# Designing a minibinder for a TIGR02301 family protein

The target is a TIGR02301 family protein from Alphaproteobacteria, possibly just one domain of it. The binding site is mostly helical, combining aromatic residues such as tyrosine and tryptophan with charged and polar ones.

Target sequence: MNKTVFHGALLSALLLAGASNASAQSGIPLRGPDYFRDASELAATLGSAHAIRVRCNGREDQYWRRYMADLLRYEAPEKGNLRSSLVQGFNNAYTRTSAQYLSCDNRAIEAEARFARDGQDISGRMATHYFPKDTRKRGPN

The starting binder has 74 residues, forming three helices and an acidic tail: MSKFSAASGLLRALLLQALATGDKELAAYLYERLYEENGGDEEEARRIYEEIEEEASSLSDYFSDDDFFDDDEE

Predicted structure:
């Protein structure tokens, strides 16, 4: 009855392979303008924090830059607009922050703590926005 | 489904940051998300969590490298 025909017709799924999921599957739900803004802001906080680490500890301190490398590996492993945006966000923030903090004093140390906290805030907001609790199991039922 | 898509890549990146910065509340939240994404497979979720936890601990290692990322391409 509906078994064979609609299994075949629901191979419409194969037809959608080309089209239907541009909005849902293409990364637009995960990679729209809000995502690019959040991810770029996160990358910028890492660049700023790295600039302070270099100022205070020298270029061998790669703590925040290594996290940035992992972010790129996890989220934007391939060349493209997202990767370029994150790299530019990091590099630009590094340059700007290096110019703003010329010595490792208390102001610089407090700035790194603030950059790290900003990154935490961005990450928390992204976590709840892109990975909300599964309400099918925990919500109204 | 142990292999992660782009969405799962973001989850790993956020978990890494939470662990690296000591944000225990965010880490617990993200672990629960990881558990749910793995269909309640605690063994797989724990394996991934421990992998990222190890990566977080290695961020403190000192080594020479650049201040920038190469290749802003356009």
């Amino acid at each position: 009855m509906n078994k064979t025909v609609f299994h075949g017709a629901l191979l419409s799924a194969l037809l959608l392979a080309g089209a239907s999921n541009a909005s849902a599957q293409s990364g637009i739900p995960l990679r729209g303008p809000d995502y690019f803004r959040d991810a770029s802001e996160l990358a910028a906080t890492l660049g700023s924090a790295h600039a302070i680490r270099v100022r205070c500890n020298g270029r061998e301190d790669q703590y925040w830059r290594r996290y940035m490398a992992d972010l790129l590996r996890y989220e934007a492993p391939e060349k493209g607009n997202l990767r370029s945006s994150l790299v530019q966000g990091f590099n630009n923030a590094y340059t700007r922050t290096s110019a703003q903090y010329l010595s490792c004093d208390n102001r610089a140390i407090e700035a790194e703590a603030r950059f790290a906290r900003d990154g935490q805030d961005i990450s928390g907001r992204m976590a709840t926005h892109y990975f909300p609790k599964d309400t099918r199991k925990r919500g109204p039922n | 489904m142990s292999k992660f898509s782009a969405a799962s890549g973001l989850l790993r990146a956020l978990l890494l940051q939470a662990l690296a910065t000591g944000d225990k509340e965010l880490a617990a939240y993200l672990y629960e998300r990881l558990y749910e994404e793995n269909g309640g497979d605690e063994e797989e979720a724990r394996r991934i969590y421990e992998e990222i936890e190890e990566e977080a601990s290695s961020l403190s290692d000192y080594f020479s490298d650049d201040d920038f990322f190469d290749d802003d391409e356009e």

Every structure and binding outcome here comes from computation rather than experiment. All substitutions are in the binder.

## Trial 1

Q: Is the Ser60→Leu, Phe68→Lys variant predicted to bind more strongly or weakly than the starting design?

A: Far more weakly, with no reliable pose. Ser60 only grazes target Tyr63, but Phe68 packs against target Asn91 and Tyr94, where charged lysine may replace a ring poorly.

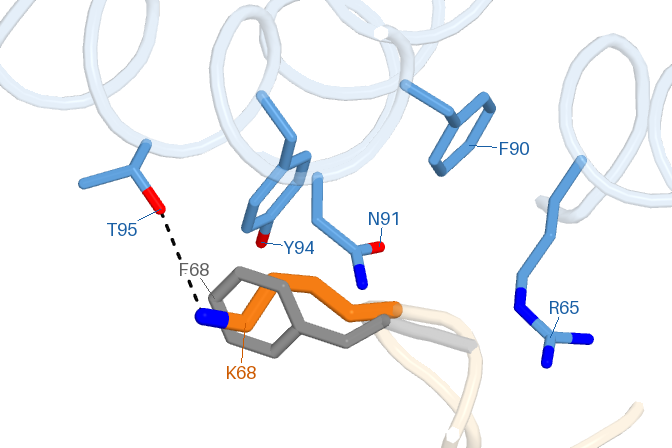
Phe68→Lys near target Arg65, Asn91 and Tyr94, with the old side chain gray, the new orange and target residues blue. Here and below, any dashes link polar atoms that lie close in one sampled model; the discussion ignores those that don't recur across predictions.

## Trial 2

Q: Do Leu59→Ile and Glu74→Arg bring stronger predicted binding?

A: No, it weakens sharply, and the pose becomes uncertain. Leu59, in the third helix, rests against target Tyr63, Arg66 and Tyr67, while Glu74 has no steady partner. Isoleucine, branching nearer the backbone, may fit badly, though the charge reversal could also matter.

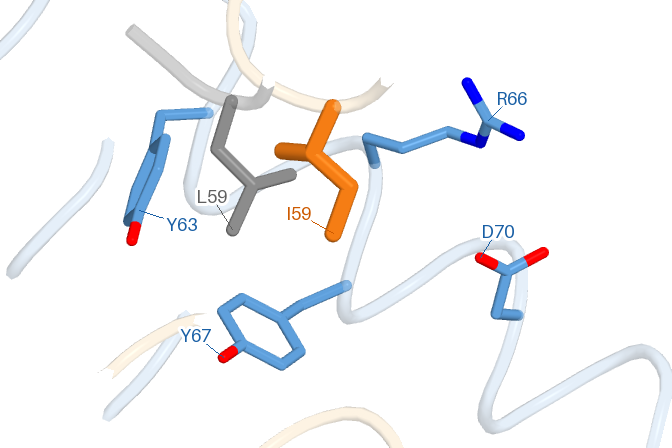
Leu59→Ile beside target Tyr63, Arg66 and Tyr67.

## Trial 3

Q: With Ser60→Pro and Asp66→Gly, would the modelled complex be more or less stable?

A: Much less stable, with no convincing placement. Proline may distort the third helix, and glycine may loosen the tail where Asp66's backbone hydrogen-bonds to target Arg65.

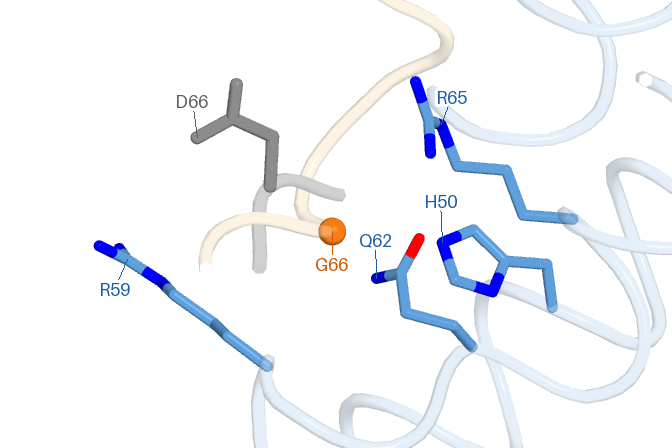
Asp66→Gly near target Arg59, Gln62 and Arg65.

## Trial 4

Q: Is the Glu36→Asp, Leu59→Ile variant a stronger or weaker predicted binder?

A: Weaker. Position 36 hardly meets the target either way. Ile59 keeps target Arg66 but loses both tyrosines, and the binder shifts, separating its Leu14 from target Phe131. Side-chain shape probably matters at 59.

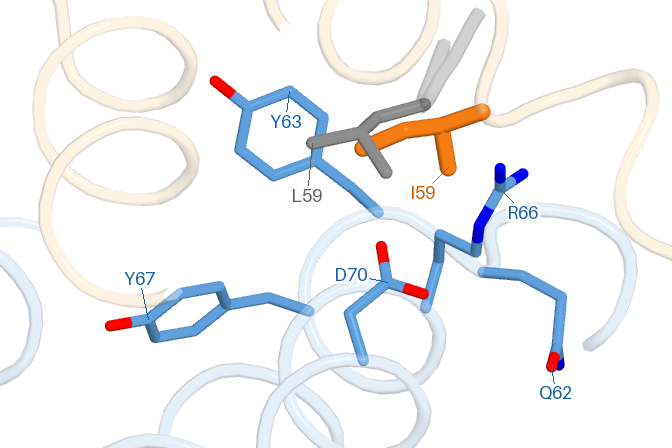
Leu59→Ile with target Tyr63, Arg66 and Tyr67.

## Trial 5

Q: Do Ala13→Leu and Leu14→Ala strengthen computed binding?

A: No, it falls steeply, leaving no dependable pose. In the first helix, Ala13 fits against target Leu71 and Tyr74, while Leu14 reaches target Ser123, Met126, Ala127 and Phe131. The swap may crowd one spot and hollow out the other.

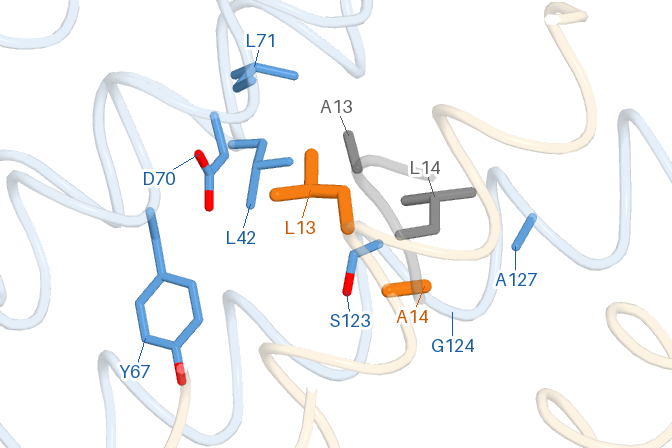
Ala13→Leu and Leu14→Ala near target Leu71, Ser123 and Ala127.

## Trial 6

Q: Would Ser60→Leu alone make the predicted complex more or less stable?

A: Less stable. Leucine packs on target Tyr63, which serine only brushes, but the pose moves; the contacts do not explain the loss. The larger drop in trial 1 suggests that Phe68→Lys adds its own cost.

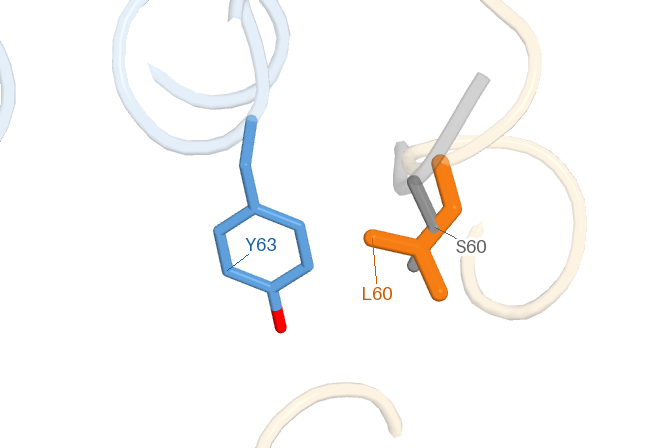
Ser60→Leu beside target Tyr63.

## Trial 7

Q: Is the Asp67→Gly variant expected to bind more strongly or weakly?

A: More weakly, and its placement is unreliable. In the tail, Asp67 forms a salt bridge with target Arg59 and a hydrogen bond with target Tyr94. Glycine can supply neither side-chain interaction.

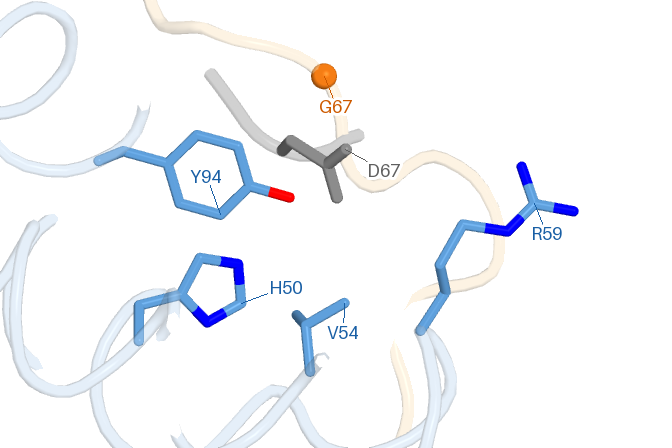
Asp67→Gly near target Arg59 and Tyr94.

## Trial 8

Q: Do Leu11→Lys and Leu59→Val improve predicted binding?

A: No, it weakens. Lys11 still packs on target Phe131, but the shorter Val59 loses both tyrosines and scarcely reaches target Arg66. The binder shifts, and its Ala13 and Gln17 lose contacts with target Tyr67.

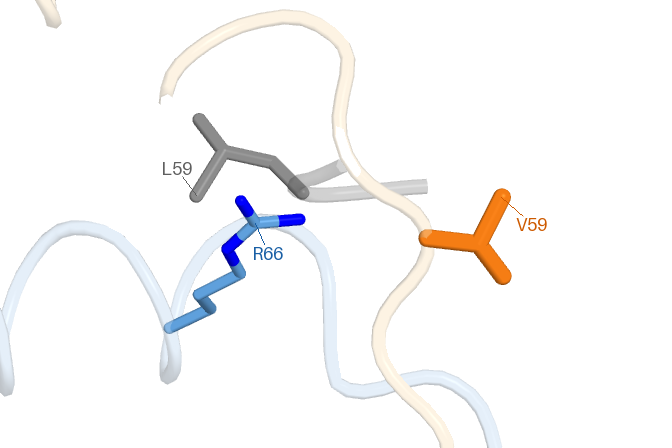
Leu59→Val by target Arg66, with the old binder overlaid on the new pose.

## Trial 9

Q: If Thr21→Asn goes in, is the modelled complex more or less stable?

A: Far less stable, with no trustworthy pose. Thr21, late in the first helix, packs on target Trp64 and hydrogen-bonds to target Gln120. Asparagine is also polar but lacks threonine's methyl group and shape, which probably suit this dual role.

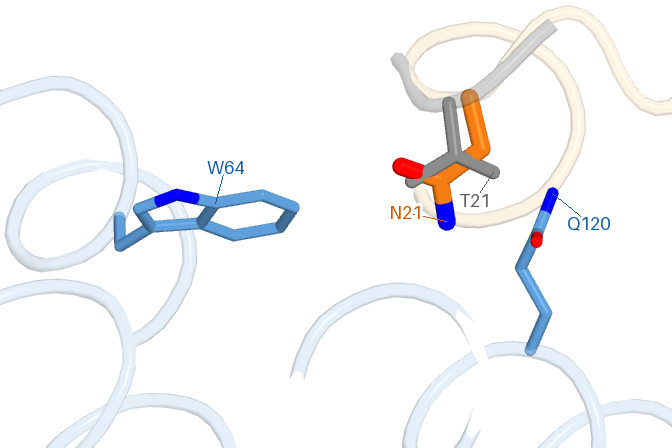
Thr21→Asn beside target Trp64 and Gln120.

## Trial 10

Q: Is the Ala7→Asp, Glu73→Leu variant a stronger or weaker predicted binder?

A: Stronger, so both substitutions carry forward. Ala7 skims target Phe131, whereas Asp7 packs on target Ile28. Position 73 loses its faint contact with target Ser84. These changes explain little, though aspartate near a helix's start can stabilize it.

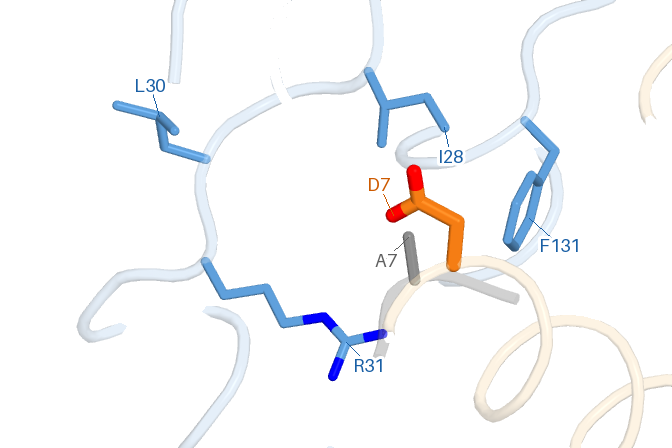
Ala7→Asp near target Ile28 and Phe131.

## Trial 11

Q: Do Tyr29→Trp and Phe68→Met give stronger computed binding than the best design so far?

A: No, it is much weaker. Met68 keeps phenylalanine's partners. In the second helix, Trp29 gains packing on target Pro132 and Lys133 but loses it on Ala127 and Phe131, along with a hydrogen bond to the Lys133 backbone. Losing tyrosine's hydroxyl may contribute, but neither substitution is isolated.

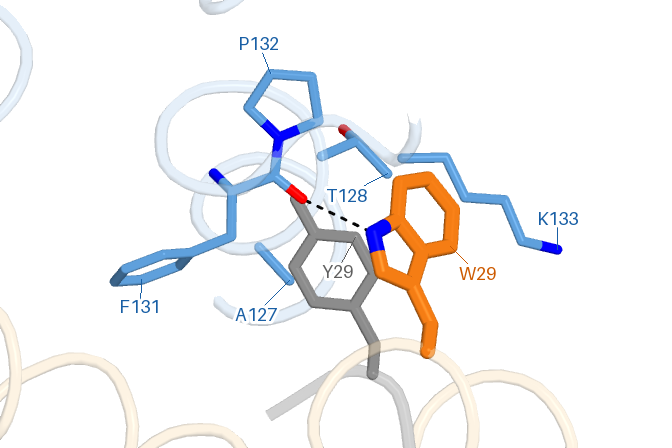
Tyr29→Trp near target Ala127, Phe131 and Lys133.

## Trial 12

Q: Would Leu59→Val with Glu74→Gly make the predicted complex more or less stable?

A: Much less stable, and no clear pose emerges. Glu74 has no lasting contact to lose, so suspicion falls on valine's shorter reach toward target Tyr63 and Tyr67.

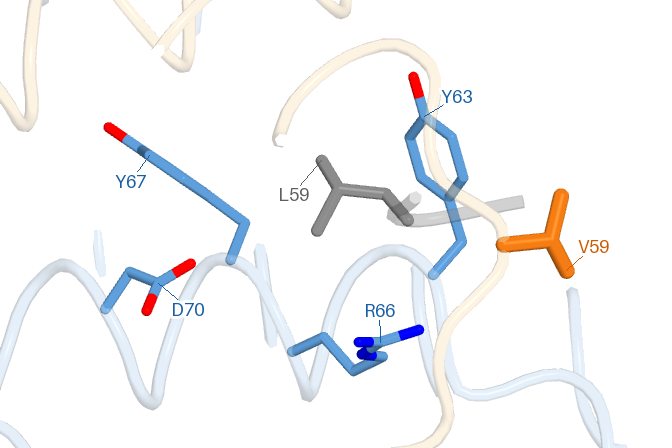
Leu59→Val near target Tyr63, Arg66 and Tyr67, with the variant overlaid on the earlier pose.

## Trial 13

Q: Is the Gly9→Asn variant predicted to bind more strongly or weakly?

A: More strongly, and Asn9 is kept. Glycine, in the first helix, only brushes target Tyr74 and Glu75. Asparagine packs on Tyr74 and hydrogen-bonds to its backbone, plausibly anchoring the helix. Binder Asp71 also gains hydrogen bonds to target Ser84 and Gln88.

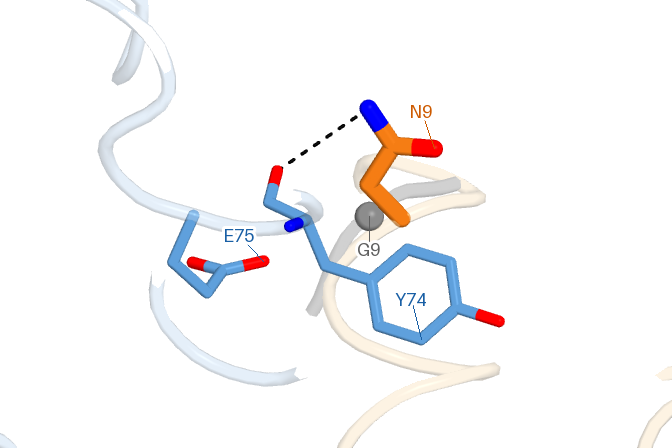
Gly9→Asn beside target Tyr74 and Glu75.

## Trial 14

Q: Do Gln17→Phe and Tyr62→Pro bring stronger modelled binding?

A: Yes, and both carry forward. Gln17 touches target Tyr67 and Ser123; Phe17 reaches a largely hydrophobic pocket formed by target Leu42, Leu46, Trp64, Tyr67, Gly119 and Gln120. Position 62 trades packing on target Glu60 and Asp61 for a backbone hydrogen bond to target Arg66. The pose shifts, breaking binder Asp65's salt bridge with target Arg65. Filling the pocket is a plausible cause, but proline may contribute.

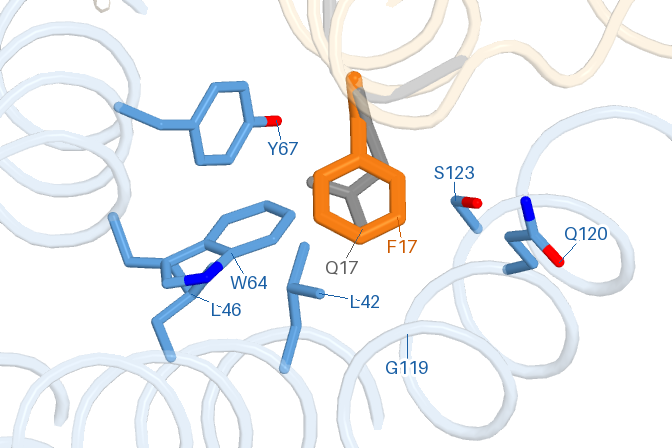
Gln17→Phe among target Leu42, Leu46, Trp64 and Tyr67.

## Trial 15

Q: With Ala6→Pro and Glu74→Gln, is the computed complex more or less stable?

A: About equally stable, so neither is kept. Pro6 adds packing on target Phe131, but the pose shifts and binder Asp7 nears the like-charged target Glu75, perhaps offsetting it. Position 74 still lacks a steady partner.

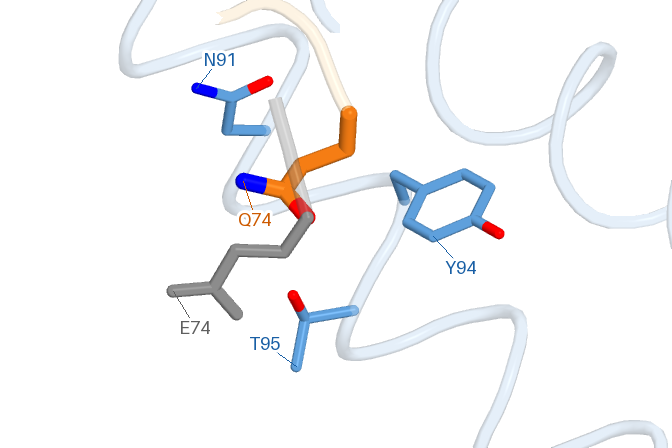
Glu74→Gln near target Asn91 and Tyr94.

## Trial 16

Q: Is the Ala20→Pro, Tyr29→Ser variant a stronger or weaker predicted binder?

A: Far weaker, with no credible pose. Proline may kink the first helix where Ala20 meets target Tyr63. Serine is probably too short to reproduce Tyr29's packing on target Ala127 and Thr128 or its hydrogen bonds to the following loop.

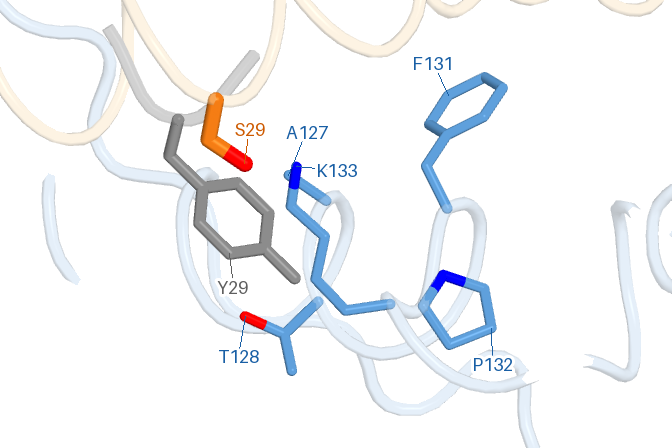
Tyr29→Ser near target Ala127, Thr128 and Lys133.

## Trial 17

Q: Do Leu59→Ala and Ser60→Leu strengthen predicted binding?

A: No, it drops greatly. Both positions lose target Tyr63 and merely graze target Arg66, and position 59 also loses target Tyr67. The shifted binder regains Asp67's bonds to target Arg59 and Tyr94, which apparently cannot make up for the lost packing.

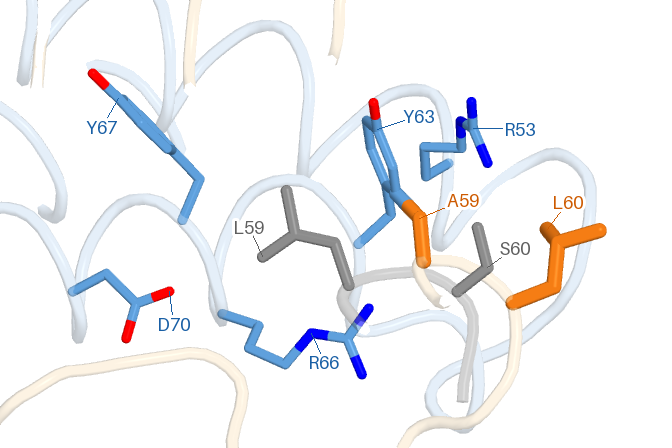
Leu59→Ala and Ser60→Leu near target Tyr63, Arg66 and Tyr67.

## Trial 18

Q: Would Glu74→Gln alone make the modelled complex more or less stable?

A: About equally stable, so it is not adopted. Glutamine only just reaches target Asn91, and removing this terminal side-chain charge seems to matter little.

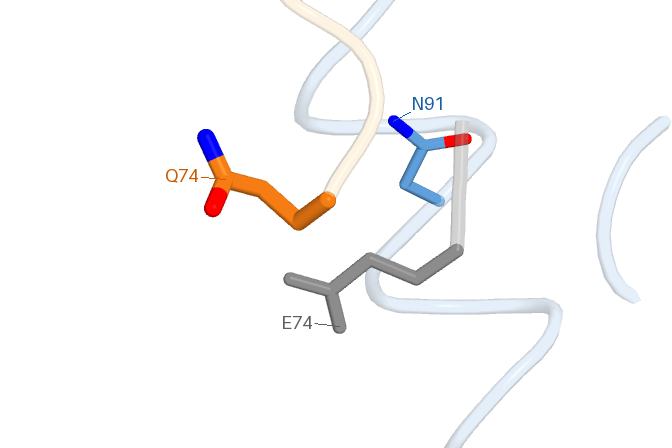
Glu74→Gln by target Asn91, with the old binder overlaid on the new pose.

## The resulting design

The best design comes from trial 14 and carries Ala7→Asp, Gly9→Asn, Gln17→Phe, Tyr62→Pro and Glu73→Leu. Its interface is confidently modelled, and it is predicted to bind far better than the start.

Final sequence: MSKFSADSNLLRALLLFALATGDKELAAYLYERLYEENGGDEEEARRIYEEIEEEASSLSDPFSDDDFFDDDLE

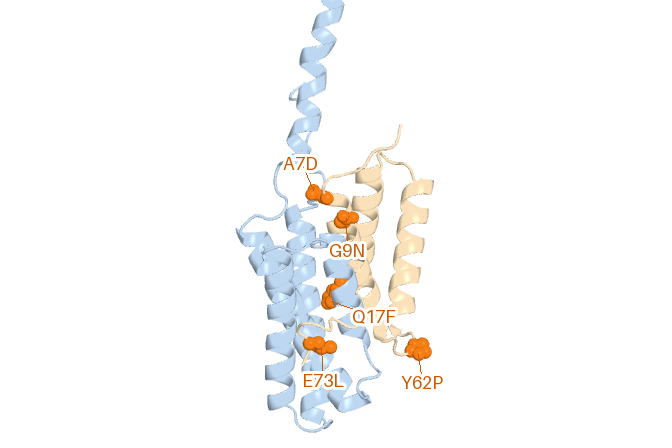
The final complex, with the target pale blue, the binder pale orange and the changed side chains as orange spheres.

## What this target wants

The predictions favor a first helix with asparagine at 9 against target Tyr74, small alanines at 13 and 20, leucines at 10 and 14 against target Phe131, phenylalanine at 17 in the pocket beside target Trp64, and threonine at 21 bonding to target Gln120. Of these, only positions 9 and 21 are tested singly.

Elsewhere they favor Tyr29, for packing and hydrogen bonds to the target's loop, and Leu59, against target Tyr63, Arg66 and Tyr67. Every variant replacing either fares worse, though always with a second substitution. In the tail they favor keeping Asp67 and Phe68, both near target Arg65 in the final model.

They argue against shorter or beta-branched residues at 59, leucine at 60, asparagine at 21 and glycine at 67, and more tentatively against proline in the contacting helices. Extra contact alone does not guarantee better predicted binding.